Student: A tyrosine sits in a loop beside the strands of our site on small ribosomal subunit protein bS6, from Staphylococcus aureus.

The target sequence is: MRTYEVMYIVRPNIEEDAKKALVERFNGILATEGAEVLEAKDWGKRRLAYEINDFKDGFYNIVRVKSDNNKATDEFQRLAKISDDIIRYMVIREDEDK

The starting minibinder, 78 residues long, is: GPDYTLEEMLKKFAELFEEAGRLGVVKSEQTKDHIEEVRGYSKKPAKIMLKSHLRILIQDLTDEKAIARARKFIRELN

Predicted starting complex, target first:
Amino acid sequence: MRTYEVMYIVRPNIEEDAKKALVERFNGILATEGAEVLEAKDWGKRRLAYEINDFKDGFYNIVRVKSDNNKATDEFQRLAKISDDIIRYMVIREDEDK
Amino acid sequence: GPDYTLEEMLKKFAELFEEAGRLGVVKSEQTKDHIEEVRGYSKKPAKIMLKSHLRILIQDLTDEKAIARARKFIRELN
């Protein structure tokens, strides 16, 4: 059983209702395949450390996930990679953060 | 690992992003603006935000020494 830290950044010019639906969808993916979302924090709009795709800001979401496999986090990454609305994402296993 | 103060974390973060600028990866003065936002955090959320952006930077880096320095700093922030 491992803990994952997931972070993703949504483009700042997304419409509010679309952002809410996107966040609900992506956090929901992380609660599939036996995975459990321990904590999901909406950090709001924040300044990026550097400009990405001509964006200077983004909406930050940080999610902690517990699972004995990678299936939910693999599906998250697959869908995040092809989303037009997610400008960056990462999945970190807690034991790899050492 | 080192028990950095918030100011020490931010200074080291800035140095790594300055290196990334010299390598042509980062071309935004907004790293200073990001640092000023994080200066208002307590240590734990600051560590989370800085580690997240170091890992994003690694996705965009190709220089192996810069990657290694960023990874080392991530481990130090644990």

How does the binder meet that tyrosine?

Tutor: It surrounds target Tyr50 and neighboring Ala49 with residues including Phe17, Gln30 and His53. Binder helix 3 follows target Arg47 and the loop, while helix 4 crosses the strands at target Met7, Trp43 and Met90. Every structure and outcome we discuss is a model's prediction, not an experimental finding.

Student: What does Q30E + S52R + R75D do to the binder?

Tutor: Predicted affinity is far lower. The variant has no reliable placement on the target, so its contacts cannot be read. Plausibly, arginine fits poorly where binder Ser52 meets the nonpolar target Met7 and Met90, but any of these charge changes could contribute.

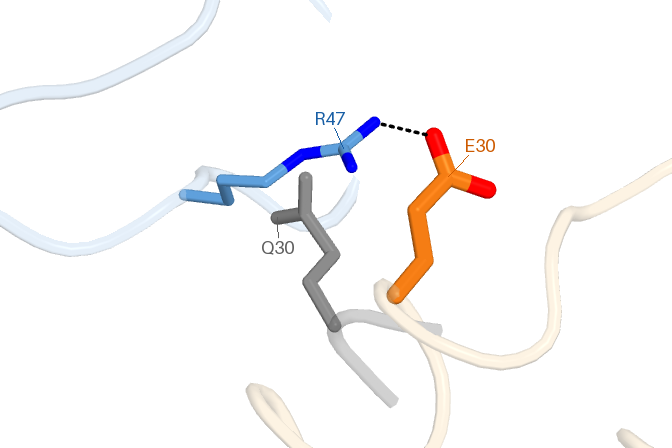
Q30E near target Arg47, with the old side chain gray, the new one orange and target residues blue. Here and below, any dashes link polar atoms that lie close in one sampled model; a bond that most other predictions lack is treated as absent in the text.

Student: And Q30M + I48Y + H53T + N78R?

Tutor: By the score, it is level with the start. Binder Tyr48 adds a hydrogen bond to target Glu5, but Met30 loses glutamine's bonds to the target backbone, and Thr53 loses histidine's bond to target Tyr60. Gains and losses may cancel.

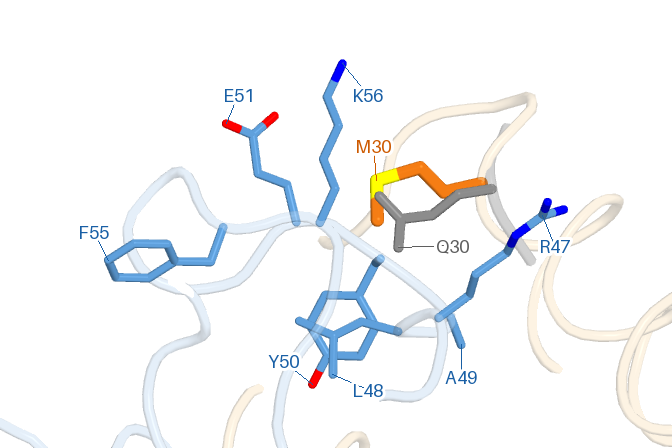
Q30M beside target Leu48, Tyr50, Glu51 and Lys56.

Student: How does T31F + Y41L + H53Q fare?

Tutor: Predicted affinity hardly moves. Binder Gln53 keeps the hydrogen bond to target Tyr60 and adds one to the backbone of target Ala49, so an amide seems able to replace histidine. Binder Leu41 gives up tyrosine's hydrogen bond to target Arg46.

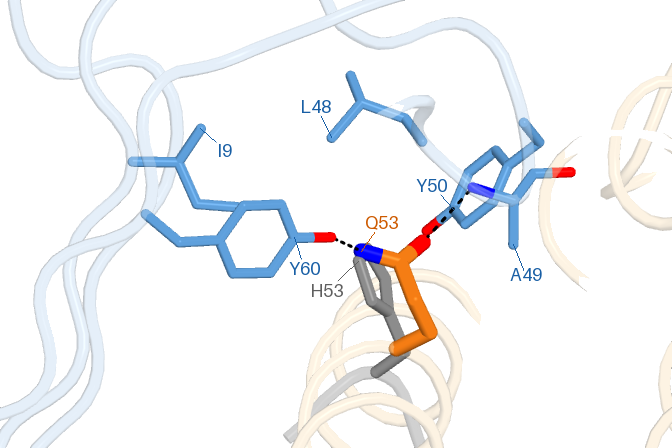
H53Q among target Leu48, Ala49 and Tyr60.

Student: What about S28Y + H34K + H53V?

Tutor: It is expected to bind about as well as the start. Binder Lys34 preserves histidine's hydrogen bond to the backbone of target Arg47. Binder Tyr28 loses touch with target Tyr50, and Val53 only grazes target Ala49 and Tyr60, at no evident net cost.

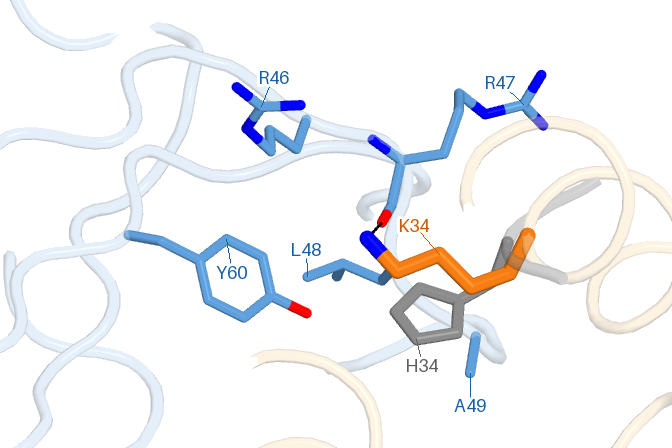
H34K alongside target Arg47, Leu48 and Ala49.

Student: And F17M + K51R + I56E + N78K?

Tutor: This is expected to be a far weaker binder, and no dependable bound arrangement emerges. Binder Ile56 ordinarily lies against target Met7, Tyr50, Arg88 and Met90. Burying a carboxylate in those largely nonpolar surroundings could be costly, though the other edits cannot be ruled out.

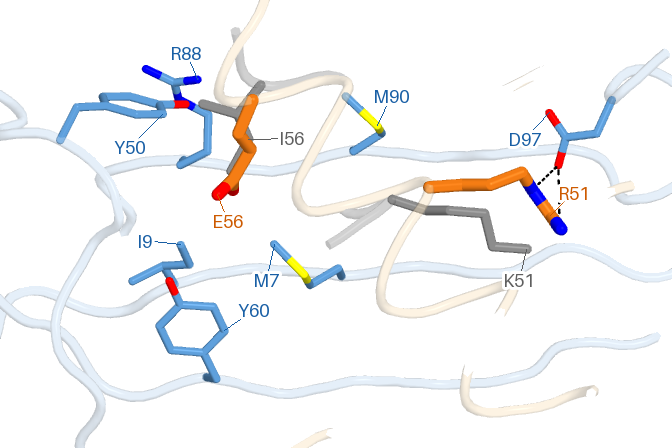
I56E and K51R with target Met7, Arg88, Met90 and Asp97.

Student: What comes of H34F + S52A + N78Q?

Tutor: It is slightly superior by the score and replaces the start as the working design. Binder Phe34 rests on target Leu48 and Ala49 without histidine's hydrogen bond, Ala52 stays against target Met7, and Gln78 lets go of target Asp97. Less polar side chains on nonpolar patches may explain the small gain.

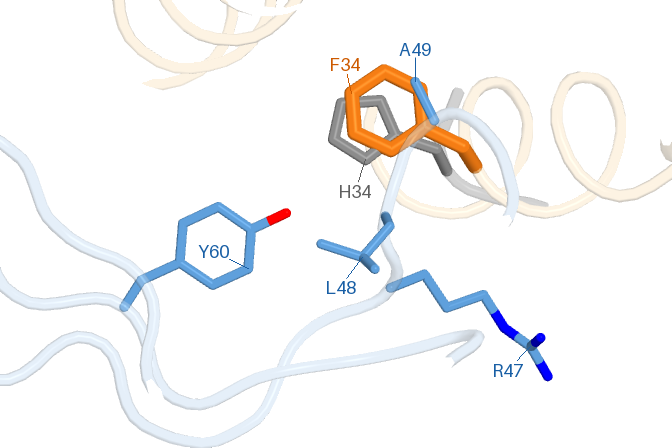
H34F next to target Arg47, Leu48 and Ala49.

Student: From there, what does T31L + F34V + I56L give?

Tutor: Predicted affinity is about the same, so the edits are not kept. Binder Leu56 picks up target Met7, Ile9 and Tyr60, but Leu31 loses threonine's hydrogen bonds to target Ala49. Better packing on the strands may offset a looser hold on the loop.

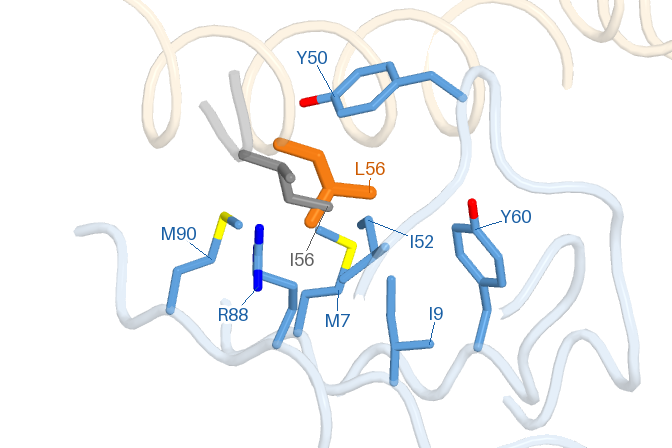
I56L amid target Met7, Ile9, Tyr60 and Met90.

Student: And S28I + F34M + H53V?

Tutor: That variant is inferior by the score. Binder Ile28 makes no lasting contact, Met34 loses target Leu48, and Val53 loses both the target loop and the hydrogen bond to target Tyr60. Since H53V is tolerated in an earlier combination, thinning several loop contacts together may be the trouble.

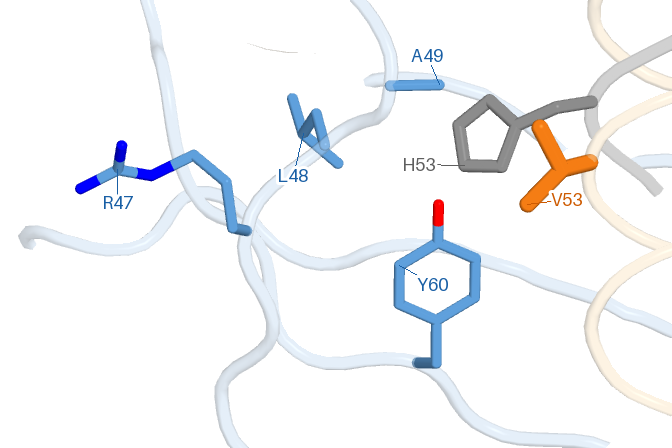
H53V facing target Leu48, Ala49 and Tyr60.

Student: How about R22Y + F34Y + Y41L?

Tutor: Predicted affinity is slightly higher, and this becomes the working design. Binder Tyr34 extends the ring's packing to target Arg47, while Leu41 forfeits the bond to target Arg46. Binder position 22 has no stable target contact before or after. The extra packing may help, but no edit is isolated.

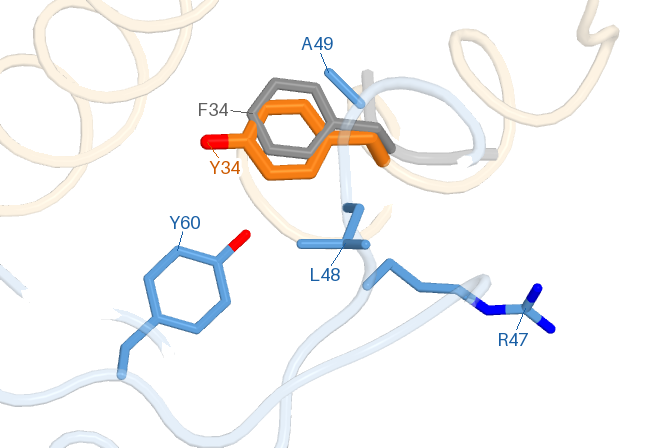
F34Y beside target Arg47, Leu48 and Ala49.

Student: What happens with F17Y + P45D + A52Y?

Tutor: It roughly ties with the working design by the score and is set aside. Where alanine only brushes the strands, binder Tyr52 spreads over target Met7, Trp43, Ile62, Met90 and Ile92 and hydrogen bonds to target Glu5. However, binder Asp45 loses proline's contact with target Trp43, and Thr31 loses its backbone pairing with target Ala49, perhaps offsetting that.

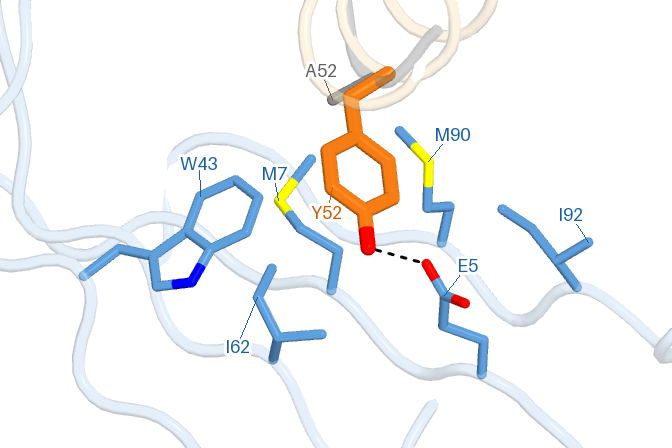
A52Y among target Glu5, Met7, Trp43 and Ile62.

Student: And F17E + Y34I + L41Y?

Tutor: Predicted affinity is much lower, and the binder cannot be placed with confidence. The edits remove binder Phe17 and Tyr34, rings that both cover target Ala49. Losing that cover and putting a charge beside target Tyr50 is a possible cause.

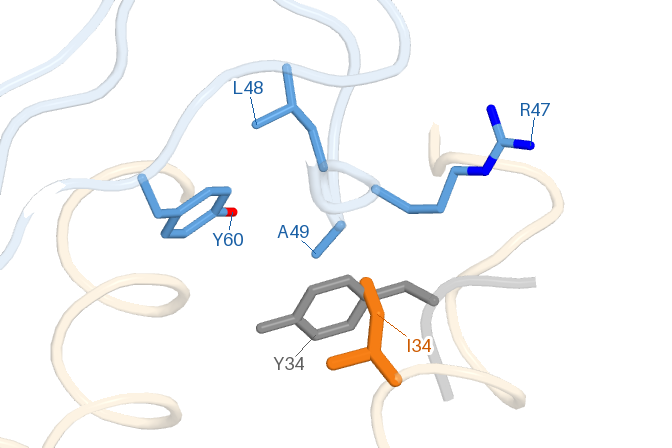
Y34I with target Arg47, Leu48 and Ala49.

Student: What of L23E + Y34F + P45D + M49L?

Tutor: It is expected to be a weaker binder. Binder Phe34 no longer reaches target Arg47, and Leu49 loses methionine's contact with target Arg46. Binder Asp45 still touches target Trp43, and Glu23 has no steady partner on the target. These modest changes do not single out a cause.

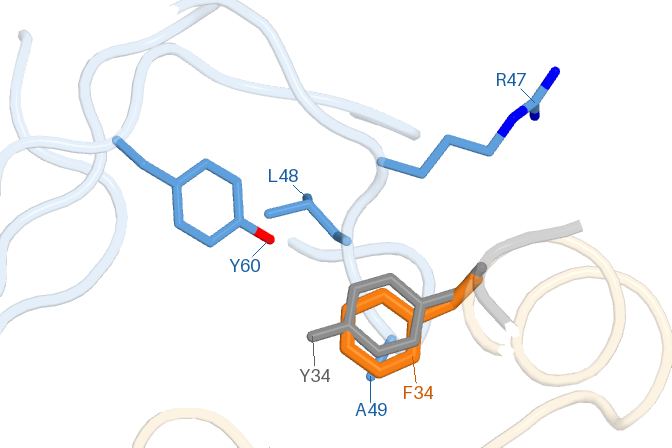
Y34F near target Arg47, Leu48 and Tyr60.

Student: And K11E + F17Y + T31F + A52Y?

Tutor: This one is expected to be a stronger binder, and all four edits enter the working design. Binder Tyr52 again covers the strands and bonds to target Glu5, its ring suiting the nonpolar surface and its hydroxyl the carboxylate. Binder Tyr17 keeps phenylalanine's loop contacts, Phe31 trades hydrogen bonds for packing on target Ala49, and Glu11 stays off the target. Binder Tyr22 and Val25 now meet target Tyr50.

The earlier variant with F17Y + A52Y only ties, so the difference presumably lies in adding T31F or K11E, or in keeping binder Pro45.

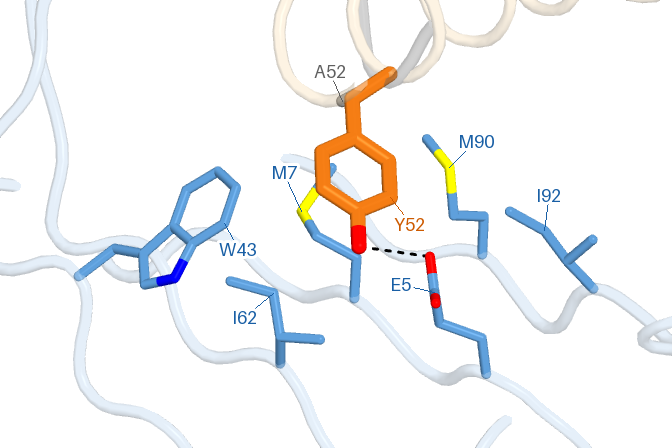
A52Y with target Glu5, Met7, Trp43, Ile62 and Ile92.

Student: What does Q30N + Y34F + M49L change?

Tutor: Very little in predicted affinity, so the working design stands. Binder Asn30 retains a hydrogen bond to the backbone of target Leu48, Phe34 still covers the loop, and Leu49 keeps only target Tyr60. Tolerance of Y34F + M49L here hints that their earlier setback involves L23E or P45D, although the background differs.

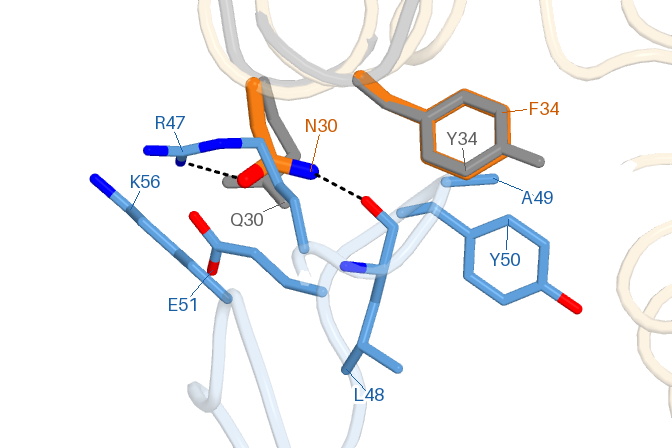
Q30N and Y34F along target Arg47, Leu48, Ala49 and Lys56.

Student: And G24N + I48T + M49W + H53G?

Tutor: It is neither superior nor inferior by the score. Binder Trp49 keeps methionine's partners, target Trp43, Arg46 and Tyr60, and binder Thr48 still meets target Trp43. Binder Gly53 gives up all of histidine's contacts, so either those are dispensable or the larger tryptophan compensates.

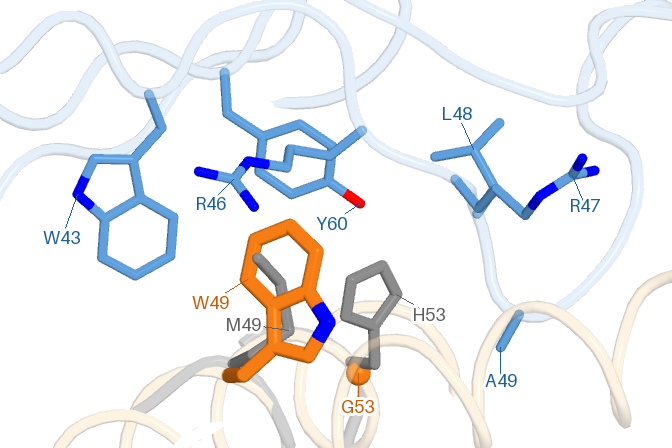
M49W and H53G near target Trp43, Arg46 and Tyr60.

Student: How does Y17F + F31T + Y52S + Q78N compare?

Tutor: Predicted affinity is lower with these starting residues restored. Binder Thr31 and Asn78 regain hydrogen bonds to the target backbone, but Ser52 merely skims target Met7 and Met90, losing tyrosine's broad packing and its bond to target Glu5. That loss is a likely contributor, though binder Tyr22 and Val25 also leave target Tyr50.

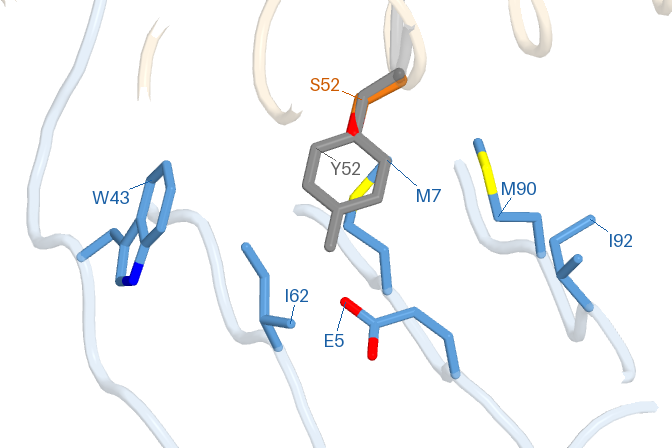
Y52S opposite target Glu5, Met7, Trp43 and Met90.

Student: What about Y34F + I48T + L57F?

Tutor: Expected binding is essentially unchanged, and nothing is carried forward. Binder Phe34 holds target Leu48 and Ala49 as tyrosine does, Thr48 stays on target Trp43, and Phe57, like leucine, scarcely reaches target Tyr50. The hydroxyl of binder Tyr34 seems unnecessary here.

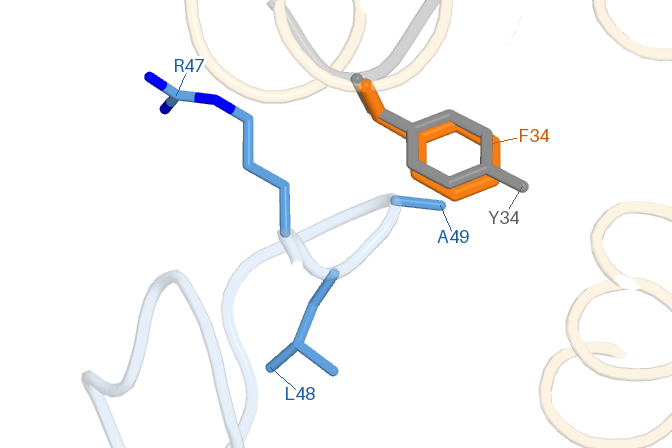
Y34F beside target Arg47, Leu48 and Ala49.

Student: And Y52L + L57Y + Q78N?

Tutor: By the score, it is inferior. Binder Leu52 touches target Met7 and Tyr60 but loses target Glu5, Trp43, Ile62 and Ile92, while binder Tyr57 remains at the fringe of target Tyr50. This suggests that nonpolar character alone cannot replace tyrosine's reach and hydroxyl, although the edit is not isolated.

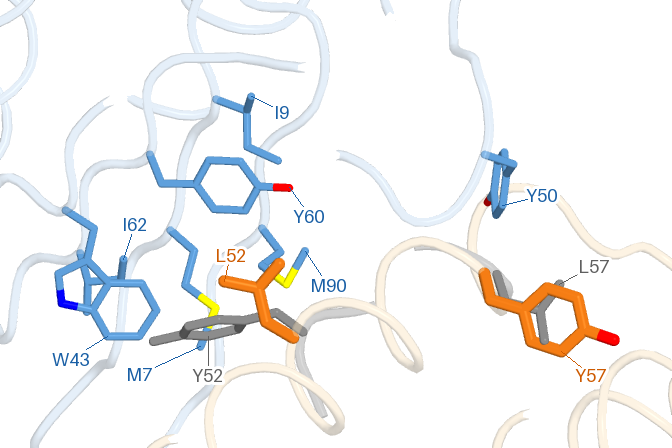
Y52L and L57Y with target Met7, Trp43, Tyr50 and Tyr60.

Student: Which design is best overall?

Tutor: The working design that carries K11E + F17Y + R22Y + T31F + H34Y + Y41L + S52Y + N78Q relative to the start. Its predicted affinity is far higher than the starting design's, and its interface is modelled with confidence.

Its sequence is: GPDYTLEEMLEKFAELYEEAGYLGVVKSEQFKDYIEEVRGLSKKPAKIMLKYHLRILIQDLTDEKAIARARKFIRELQ

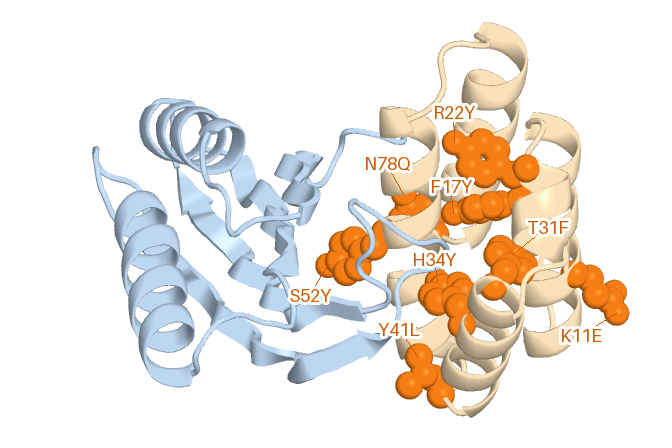
The whole final complex, with the target pale blue, the binder pale orange and side chains that differ from the start as orange spheres.

Student: So what does this target want from a binder?

Tutor: The predictions favor aromatic cover on two patches, with the caveat that edits always come in groups. On the strands, they favor tyrosine at binder position 52, lying across target Met7, Trp43, Ile62 and Ile92 and bonding to target Glu5. Around target Leu48, Ala49 and Tyr50, they favor rings at binder positions 17, 31 and 34, with phenylalanine or tyrosine serving at 34.

The best design also retains polar partners: binder Gln30 for the target's loop backbone, binder Asp33 and Glu37 for target Arg47, binder Asp60 for target Tyr50 and Arg88, and binder Arg55 for target Glu96 and Asp97. Binder positions 48, 49 and 53 look more permissive.

The predictions disfavor combinations that shrink binder Tyr52, strip several loop contacts at once, or put charges at binder positions 17, 30, 52 or 56.